The target was a nucleotidyltransferase substrate binding protein from Megasphaera.

Target sequence: MKTIDLFSQGLNDFSSLQKEDLSNVFILHGIVHWFMDEFDLGQQVFRDYLSESNPSLAISLTPKELILDAYERHLFVDESVWLSMLKDRYRPDCTEPVEEKVQRITRYYVPAFESMIEALEN

Starting nanobody (VHH), numbered sequentially along the chain: QVQLVESGGGLVQAGGSLRLSCAASGYGFRIIIMGWFRQAPGKEREGVAAMVIDNDLPLYADSVKGRFTISRDKGKNTVYLQMDSLKPEDTATYYCAAIIKSRGGSYAVQWGQGTQVTVSS

Folding the sequences together gives this model.
Amino acid sequence: MKTIDLFSQGLNDFSSLQKEDLSNVFILHGIVHWFMDEFDLGQQVFRDYLSESNPSLAISLTPKELILDAYERHLFVDESVWLSMLKDRYRPDCTEPVEEKVQRITRYYVPAFESMIEALEN
Amino acid sequence: QVQLVESGGGLVQAGGSLRLSCAASGYGFRIIIMGWFRQAPGKEREGVAAMVIDNDLPLYADSVKGRFTISRDKGKNTVYLQMDSLKPEDTATYYCAAIIKSRGGSYAVQWGQGTQVTVSS
């Protein structure tokens, strides 16, 4: 199964988790873990795309460099949102309530994932 | 298939202790978070304690902090809830729950059948 197919499947998983009671701290932590997995899949989609034209560059780029390269290639629209995701993935604020992080995931990150799929399918 | 089986419930006097266990059985899955919910008659189900498995992070409801301790057996898919200084208001059916990730990558929530905890005054 291609990485993009796994990424698209992840959005269906989010919809299933979201149907649960979101005030439940248990589910909120599950959504944060789902976000980390989905973001990593998105990064891998970018890396796979770059590998078709420049395999050695695809191996060598850092996560941030990969996001910037993918933006220049028009693989997604929301550069600042993807850079915010990067911060949440690798340098999370451990004092932030999980509810606020899930709100950011739901309001900003999920729509950015959906936009990426649309950009790649068109 | 994943099944969650609780054990360790029972009747205890106020101030006493009980230890619940929940074992996950099956294959082809990974547990992300596992923990305990409870429901008293006529009340909404509420979270009690959970363990984020990857980093052994315990989470507790305010009402049980300092009295309950969640732990896990690293060699097994099993979590334990040590319940000390029990109060009559802790009386409820206690349910194990887990968020799992299957080998195919899908996320799901699994629930146990529940075990009764009754704390008499």
């Amino acid at each position: 199964m291609k990485t993009i197919d796994l990424f698209s499947q992840g959005l269906n998983d989010f919809s299933s988790l979201q149907k649960e009671d979101l005030s439940n701290v248990f589910i909120l932590h599950g959504i944060v873990h789902w976000f980390m997995d989905e973001f990593d899949l998105g990064q891998q989609v970018f890396r796979d795309y770059l590998s078709e034209s420049n395999p050695s560059l695809a191996i060598s780029l850092t996560p941030k460099e990969l996001i910037l390269d993918a933006y220049e290639r028009h693989l997604f629209v929301d550069e600042s949102v993807w850079l915010s995701m990067l911060k949440d993935r690798y340098r999370p604020d451990c004092t932030e309530p999980v509810e606020e992080k899930v709100q950011r995931i739901t309001r900003y990150y999920v729509p950015a994932f959906e936009s990426m799929i649309e950009a790649l399918e068109n | 298939q994943v099944q969650l089986v609780e054990s360790g419930g029972g009747l205890v006097q106020a101030g006493g202790s009980l230890r619940l266990s929940c074992a996950a059985s099956g294959y082809g899955f990974r547990i992300i978070i596992m923990g305990w919910f409870r429901q008293a008659p006529g009340k909404e189900r509420e979270g009690v304690a959970a363990m984020v498995i990857d980093n052994d992070l315990p989470l507790y409801a305010d009402s049980v902090k300092g009295r309950f301790t969640i732990s896990r057996d690293k060699g097994k898919n099993t979590v334990y809830l040590q319940m000390d200084s029990l109060k009559p208001e802790d009386t409820a059916t206690y349910y194990c729950a887990a968020i799992i990730k299957s080998r195919g990558g899908s996320y799901a929530v699994q629930w146990g059948q529940g075990t009764q905890v009754t704390v008499s005054s």

All structures and changes in binding described here were computed, not measured.

## Mutant 1: A97N

Binder A97, in CDR3, only grazed target F26. The predicted consequence of A97N was that binding was roughly preserved. The asparagine made no steady contact with the target, so the substitution probably had little to gain or lose. The starting design remained the running best.

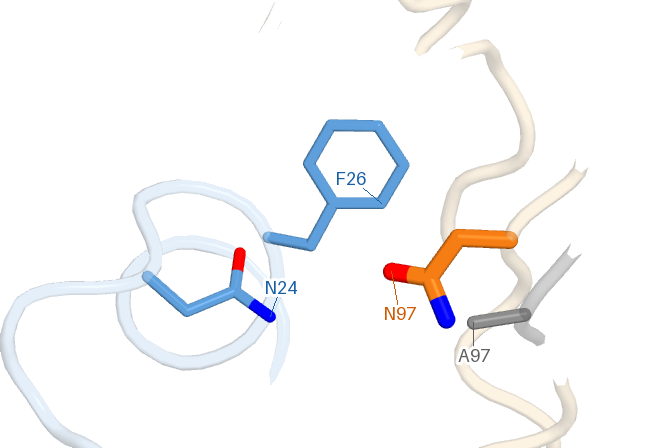
A97N beside target N24 and F26, with the old side chain in gray, the new one in orange and target residues in blue. In every panel, a dashed line is a polar contact in that particular model; the text follows the consensus of the predictions, so the two can differ.

## Mutant 2: I33Y

Binder I33, in CDR1, packed against target F26. For the I33Y variant, predicted affinity decreased sharply relative to the running best. The complex could not be modelled with confidence, leaving no contacts to interpret. The tyrosine ring may have been too bulky for the space that isoleucine filled beside F26. I33 was retained.

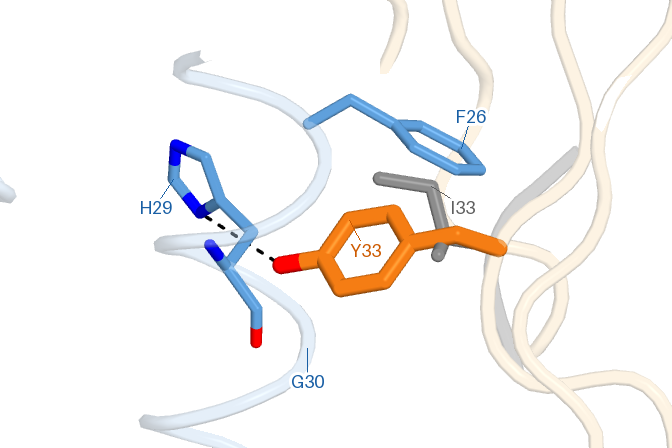
I33Y with target F26, H29 and G30.

## Mutant 3: I99F

Binder I99, in CDR3, lay against target F26 and I27. Once I99F was in the sequence, predicted affinity was essentially unchanged. The phenylalanine packed on target L17, F26 and G30 but no longer on I27. Elsewhere, binder I33 picked up target H29, while binder Y107 lost L17. The ring appeared to trade one set of hydrophobic contacts for another, and it was not carried forward.

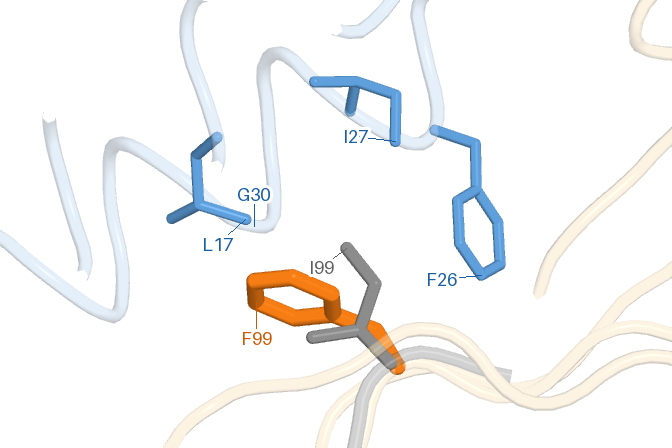
I99F with target L17, F26, I27 and G30.

## Mutant 4: M34L

The next substitution was M34L, at a CDR1 residue that had only marginal contact with target F26. It made little difference to predicted binding. The leucine had no persistent target contact. Binder I33 gained target H29 and binder F37 gained target I27, whereas binder I99 lost F26. A conservative exchange at a position so little involved was apparently tolerated, and the running best stood.

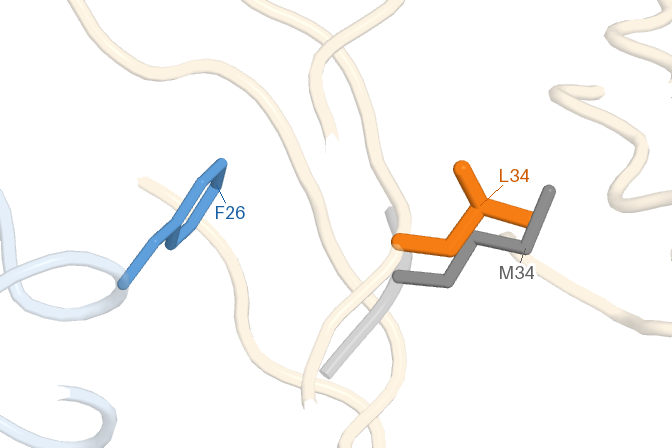
M34L with target F26.

## Mutant 5: G35V and D54L

Binder G35, in CDR1, scarcely reached target F26, and binder D54, in CDR2, formed a hydrogen bond with target H33. The modelled consequence of G35V with D54L was binding of about the same strength. V35 packed on F26, as did binder L59, but binder F37 and I99 both lost that ring. L54 only brushed H33. The valine may have displaced existing packing around F26 instead of adding to it. Neither substitution was kept.

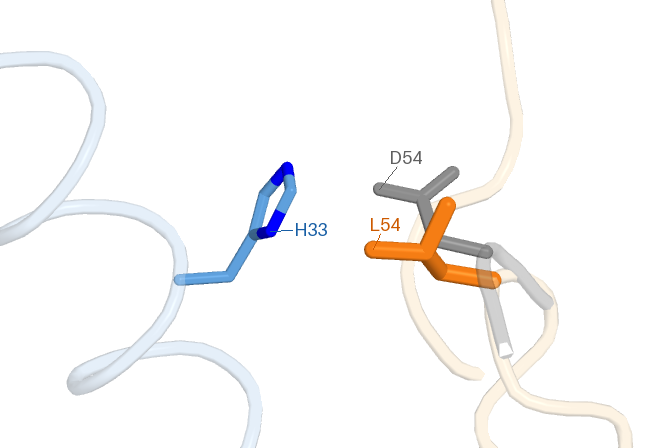
D54L with target H33.

## Mutant 6: I32F and Y107F

Binder I32, in CDR1, packed on target H33. Binder Y107, in CDR3, packed on target D13, L17 and W34, hydrogen-bonded to H33 and D37, and made a backbone hydrogen bond to D13. For the variant carrying I32F and Y107F, predicted affinity roughly matched the running best.

F32 still rested on H33. F107 kept the backbone bond and the packing, and now also packed on H33, but the hydrogen bonds to H33 and D37 were gone. This suggested that the ring mattered more than its hydroxyl, although F32 could have masked a loss. The pair was not carried forward.

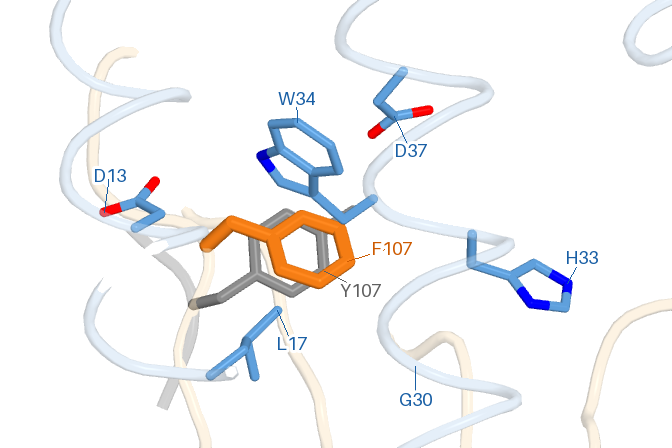
Y107F with target D13, L17, G30, H33, W34 and D37.

## Mutant 7: D54L

D54L was then made alone, replacing the binder aspartate that hydrogen-bonded to target H33. With it in the sequence, predicted affinity stayed about level. The leucine packed against H33. Histidine offers both polar nitrogens and a flat ring face, so nonpolar packing plausibly made up for the lost bond. The running best kept D54.

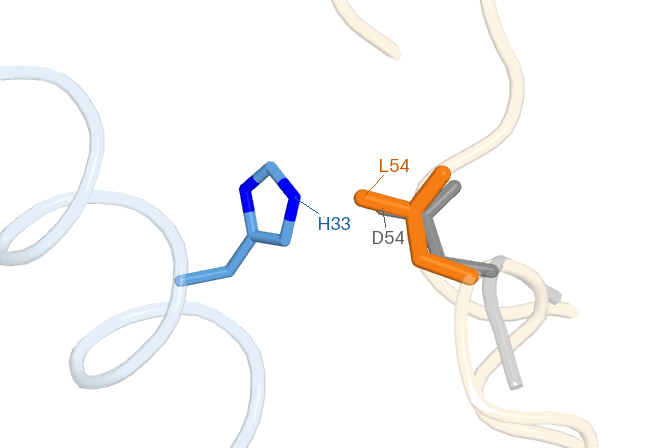
D54L with target H33.

## Mutant 8: V52N and Y107L

This mutant combined V52N and Y107L. Binder V52, in CDR2, lightly touched target H29, while Y107 engaged target D13, L17, H33, W34 and D37. The pair hurt predicted binding, and no reliable binding geometry emerged. Loss of the aromatic ring at 107 was a plausible cause, given how much of the target it had covered, but the polar asparagine at 52 could also have contributed. Both were discarded.

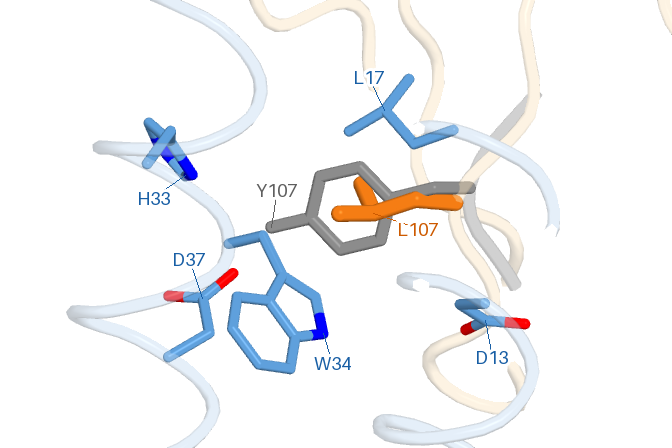
Y107L with target D13, L17, H33, W34 and D37.

## Mutant 9: Y107W

Y107W replaced only the binder tyrosine, which had packed on target D13, L17 and W34 and hydrogen-bonded to H33 and D37. The predicted consequence was stronger binding. The tryptophan kept the backbone hydrogen bond to D13 and packed on D13, H33, W34 and D37, while binder I33 gained target H29.

The improvement came despite the loss of the L17 contact and the tyrosine's hydrogen bonds to H33 and D37. The broader indole ring probably covered this helical surface better, consistent with the earlier indication that the hydroxyl was dispensable. This mutant became the running best.

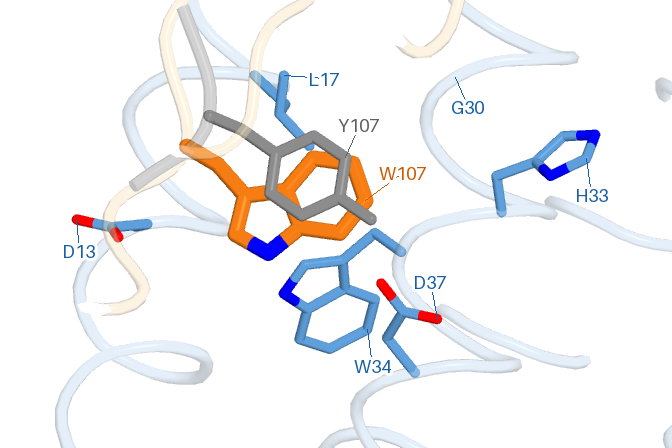
Y107W with target D13, L17, G30, H33, W34 and D37.

## Mutant 10: I99G and W107N

In the running best, binder I99 packed on target I27, and binder W107 lay against target D13, H33, W34 and D37. For the variant with I99G and W107N, predicted affinity fell far below the running best. The nanobody could not be placed confidently on the target. Glycine and asparagine together removed much of the nonpolar surface of CDR3, which likely explained the decline, though their separate effects were unresolved. I99 and W107 were retained.

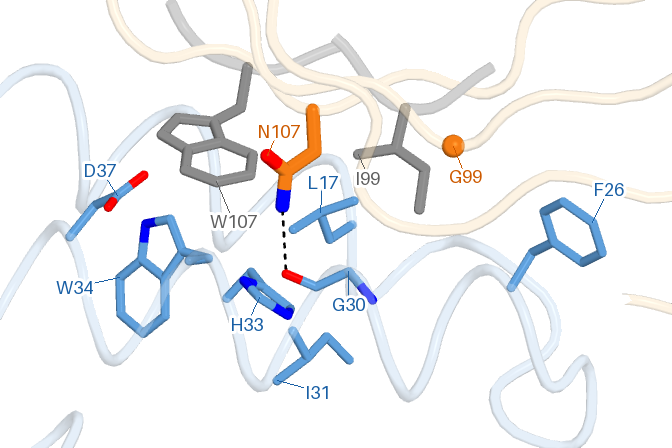
W107N and I99G with target L17, F26, G30, I31, H33, W34 and D37.

## Mutant 11: A97W and G105D

Binder A97 had no steady target contact in the running best, and binder G105, also in CDR3, only skimmed target L6, Q9 and D13. Once A97W and G105D were in the sequence, predicted affinity was much higher.

W97 packed on target F26 and I27, reaching a hydrophobic patch that neither alanine nor asparagine had steadily engaged. D105 packed on target L6, G10 and L41 and hydrogen-bonded to the G10 backbone, although it sat near the like charge of target E38. Binder I99 gained target L17, while binder I33 lost H29 and W107 lost H33. Both new side chains probably filled underused space, but neither could be credited alone. Both entered the running best.

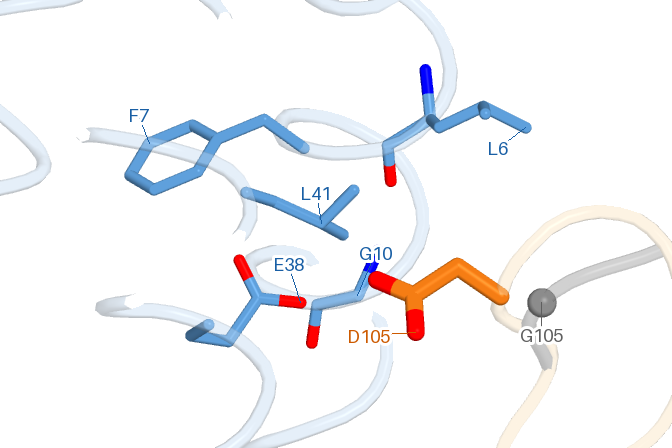
G105D with target L6, F7, G10, E38 and L41.

## Mutant 12: A50P

The substitution A50P changed a CDR2 alanine that packed on target F26. It was predicted to hurt binding severely. The proline still touched F26, but binder V52 lost target H29, L59 lost F26 and D105 lost L6. Meanwhile binder I33 gained H29, and W107 gained packing on target D13 and H33.

These mixed shifts did not account for the size of the decline. Proline constrains the backbone and lacks an amide hydrogen, so it may have distorted the strand supporting CDR2. A50 was retained.

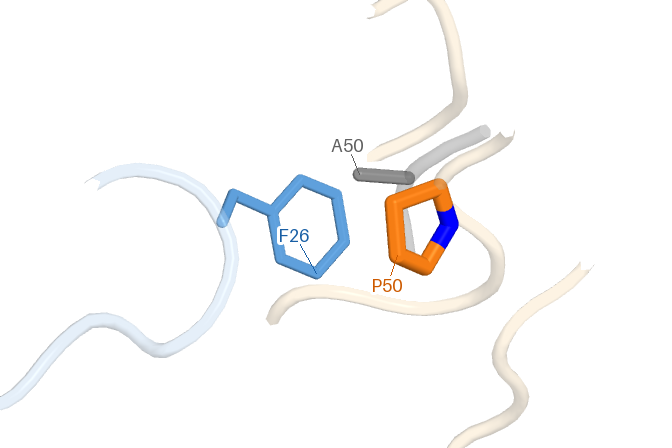
A50P with target F26.

## Mutant 13: S106R

Binder S106, in CDR3, made only glancing contact with target Q9 and D13. The computed consequence of S106R was strengthened binding. The arginine packed along Q9 and formed a salt bridge with D13, and binder G104 gained a backbone hydrogen bond to Q9. A long, positively charged side chain apparently suited this acidic spot on the helix, which serine was too short to engage well. R106 joined the running best.

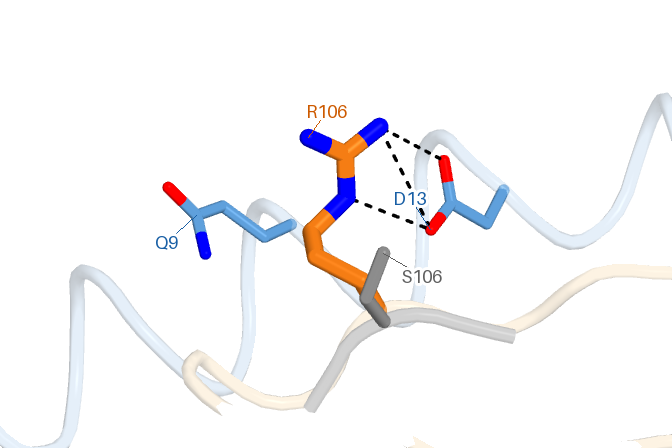
S106R with target Q9 and D13.

## Mutant 14: D105F

Binder D105 packed on target L6 and L41, shared a backbone-to-backbone hydrogen bond with G10, and lay close to the negative charge of E38. For the D105F variant, predicted affinity decreased relative to the running best.

The phenylalanine removed the like-charge pairing but kept only the L6 contact. Binder G104 lost its bond to target Q9 and binder I99 lost target G30, although R106 and W107 gained packing on target D13. The loss of backbone bonds suggested that the large ring had shifted the loop, at a cost exceeding any relief of repulsion. D105 was retained.

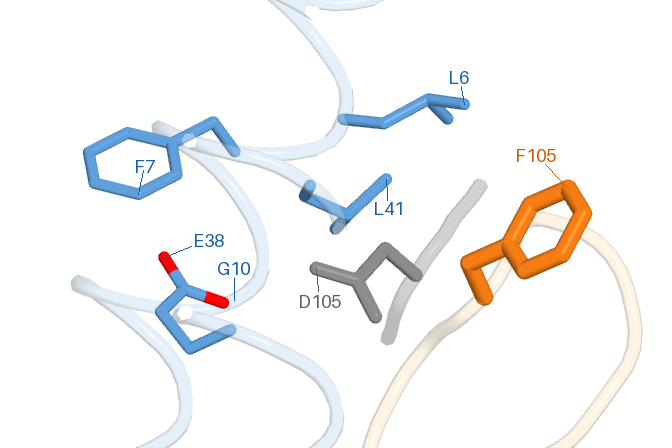
D105F with target L6, F7, G10, E38 and L41.

## Mutant 15: A50R and G104D

Binder A50 rested on target F26, and binder G104, in CDR3, made a backbone hydrogen bond to target Q9. With A50R and G104D in the sequence, predicted affinity was much lower.

R50 packed on F26 and target H29 and hydrogen-bonded to H29, whereas D104 hardly reached Q9. Binder I33 moved from F26 to H29 and target H33, V52 lost H29, and D54 lost its bond to H33. R106 gained packing on target D13. The arginine may have crowded its neighbours, and the aspartate may have disfavored a loop shape that glycine allowed, but the two effects were not separated. Neither substitution was kept.

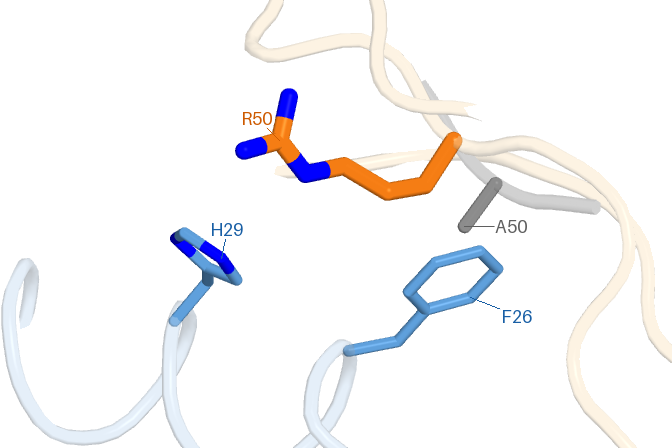
A50R with target F26 and H29.

## Overall best design

The best design was mutant 13, which carried A97W, G105D, S106R and Y107W, all in CDR3. It was predicted to bind far better than the starting nanobody, and its interface was modelled with confidence.

Final sequence: QVQLVESGGGLVQAGGSLRLSCAASGYGFRIIIMGWFRQAPGKEREGVAAMVIDNDLPLYADSVKGRFTISRDKGKNTVYLQMDSLKPEDTATYYCWAIIKSRGDRWAVQWGQGTQVTVSS

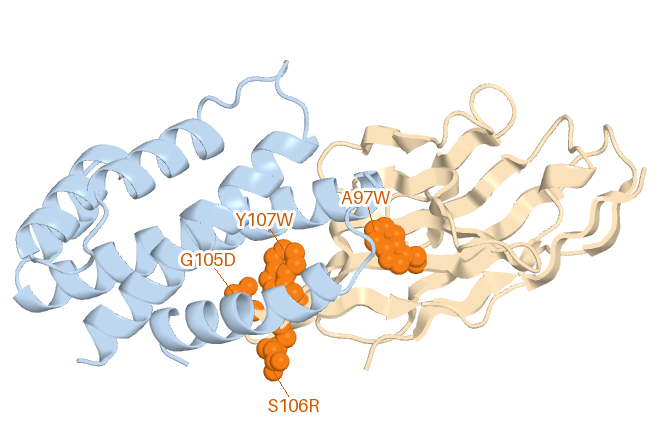
The whole final complex, with the target in pale blue, the binder in pale orange and side chains that differ from the start as orange spheres.

## What the predictions favored

The predictions favored hydrophobic cover for target F26 and I27, supplied by binder I33, F37, A50, L59, W97 and I99, with W97 also hydrogen-bonding to target E20. They favored an aromatic residue at binder 107, best of all tryptophan, against target W34 and D37. Positive side chains complemented the acidic helices: binder R106 paired with target D13, and binder R30 and K101 with D37. Glycine at binder 104 and aspartate at 105 accompanied backbone bonds to target Q9 and G10. Near target H33, binder 54 accepted either aspartate or leucine.

The predictions disfavored tyrosine at binder 33, proline at 50 and phenylalanine at 105. Arginine at 50, aspartate at 104, asparagine at 52, glycine at 99 and nonaromatic residues at 107 also appeared unfavorable, although each was tested only as part of a pair.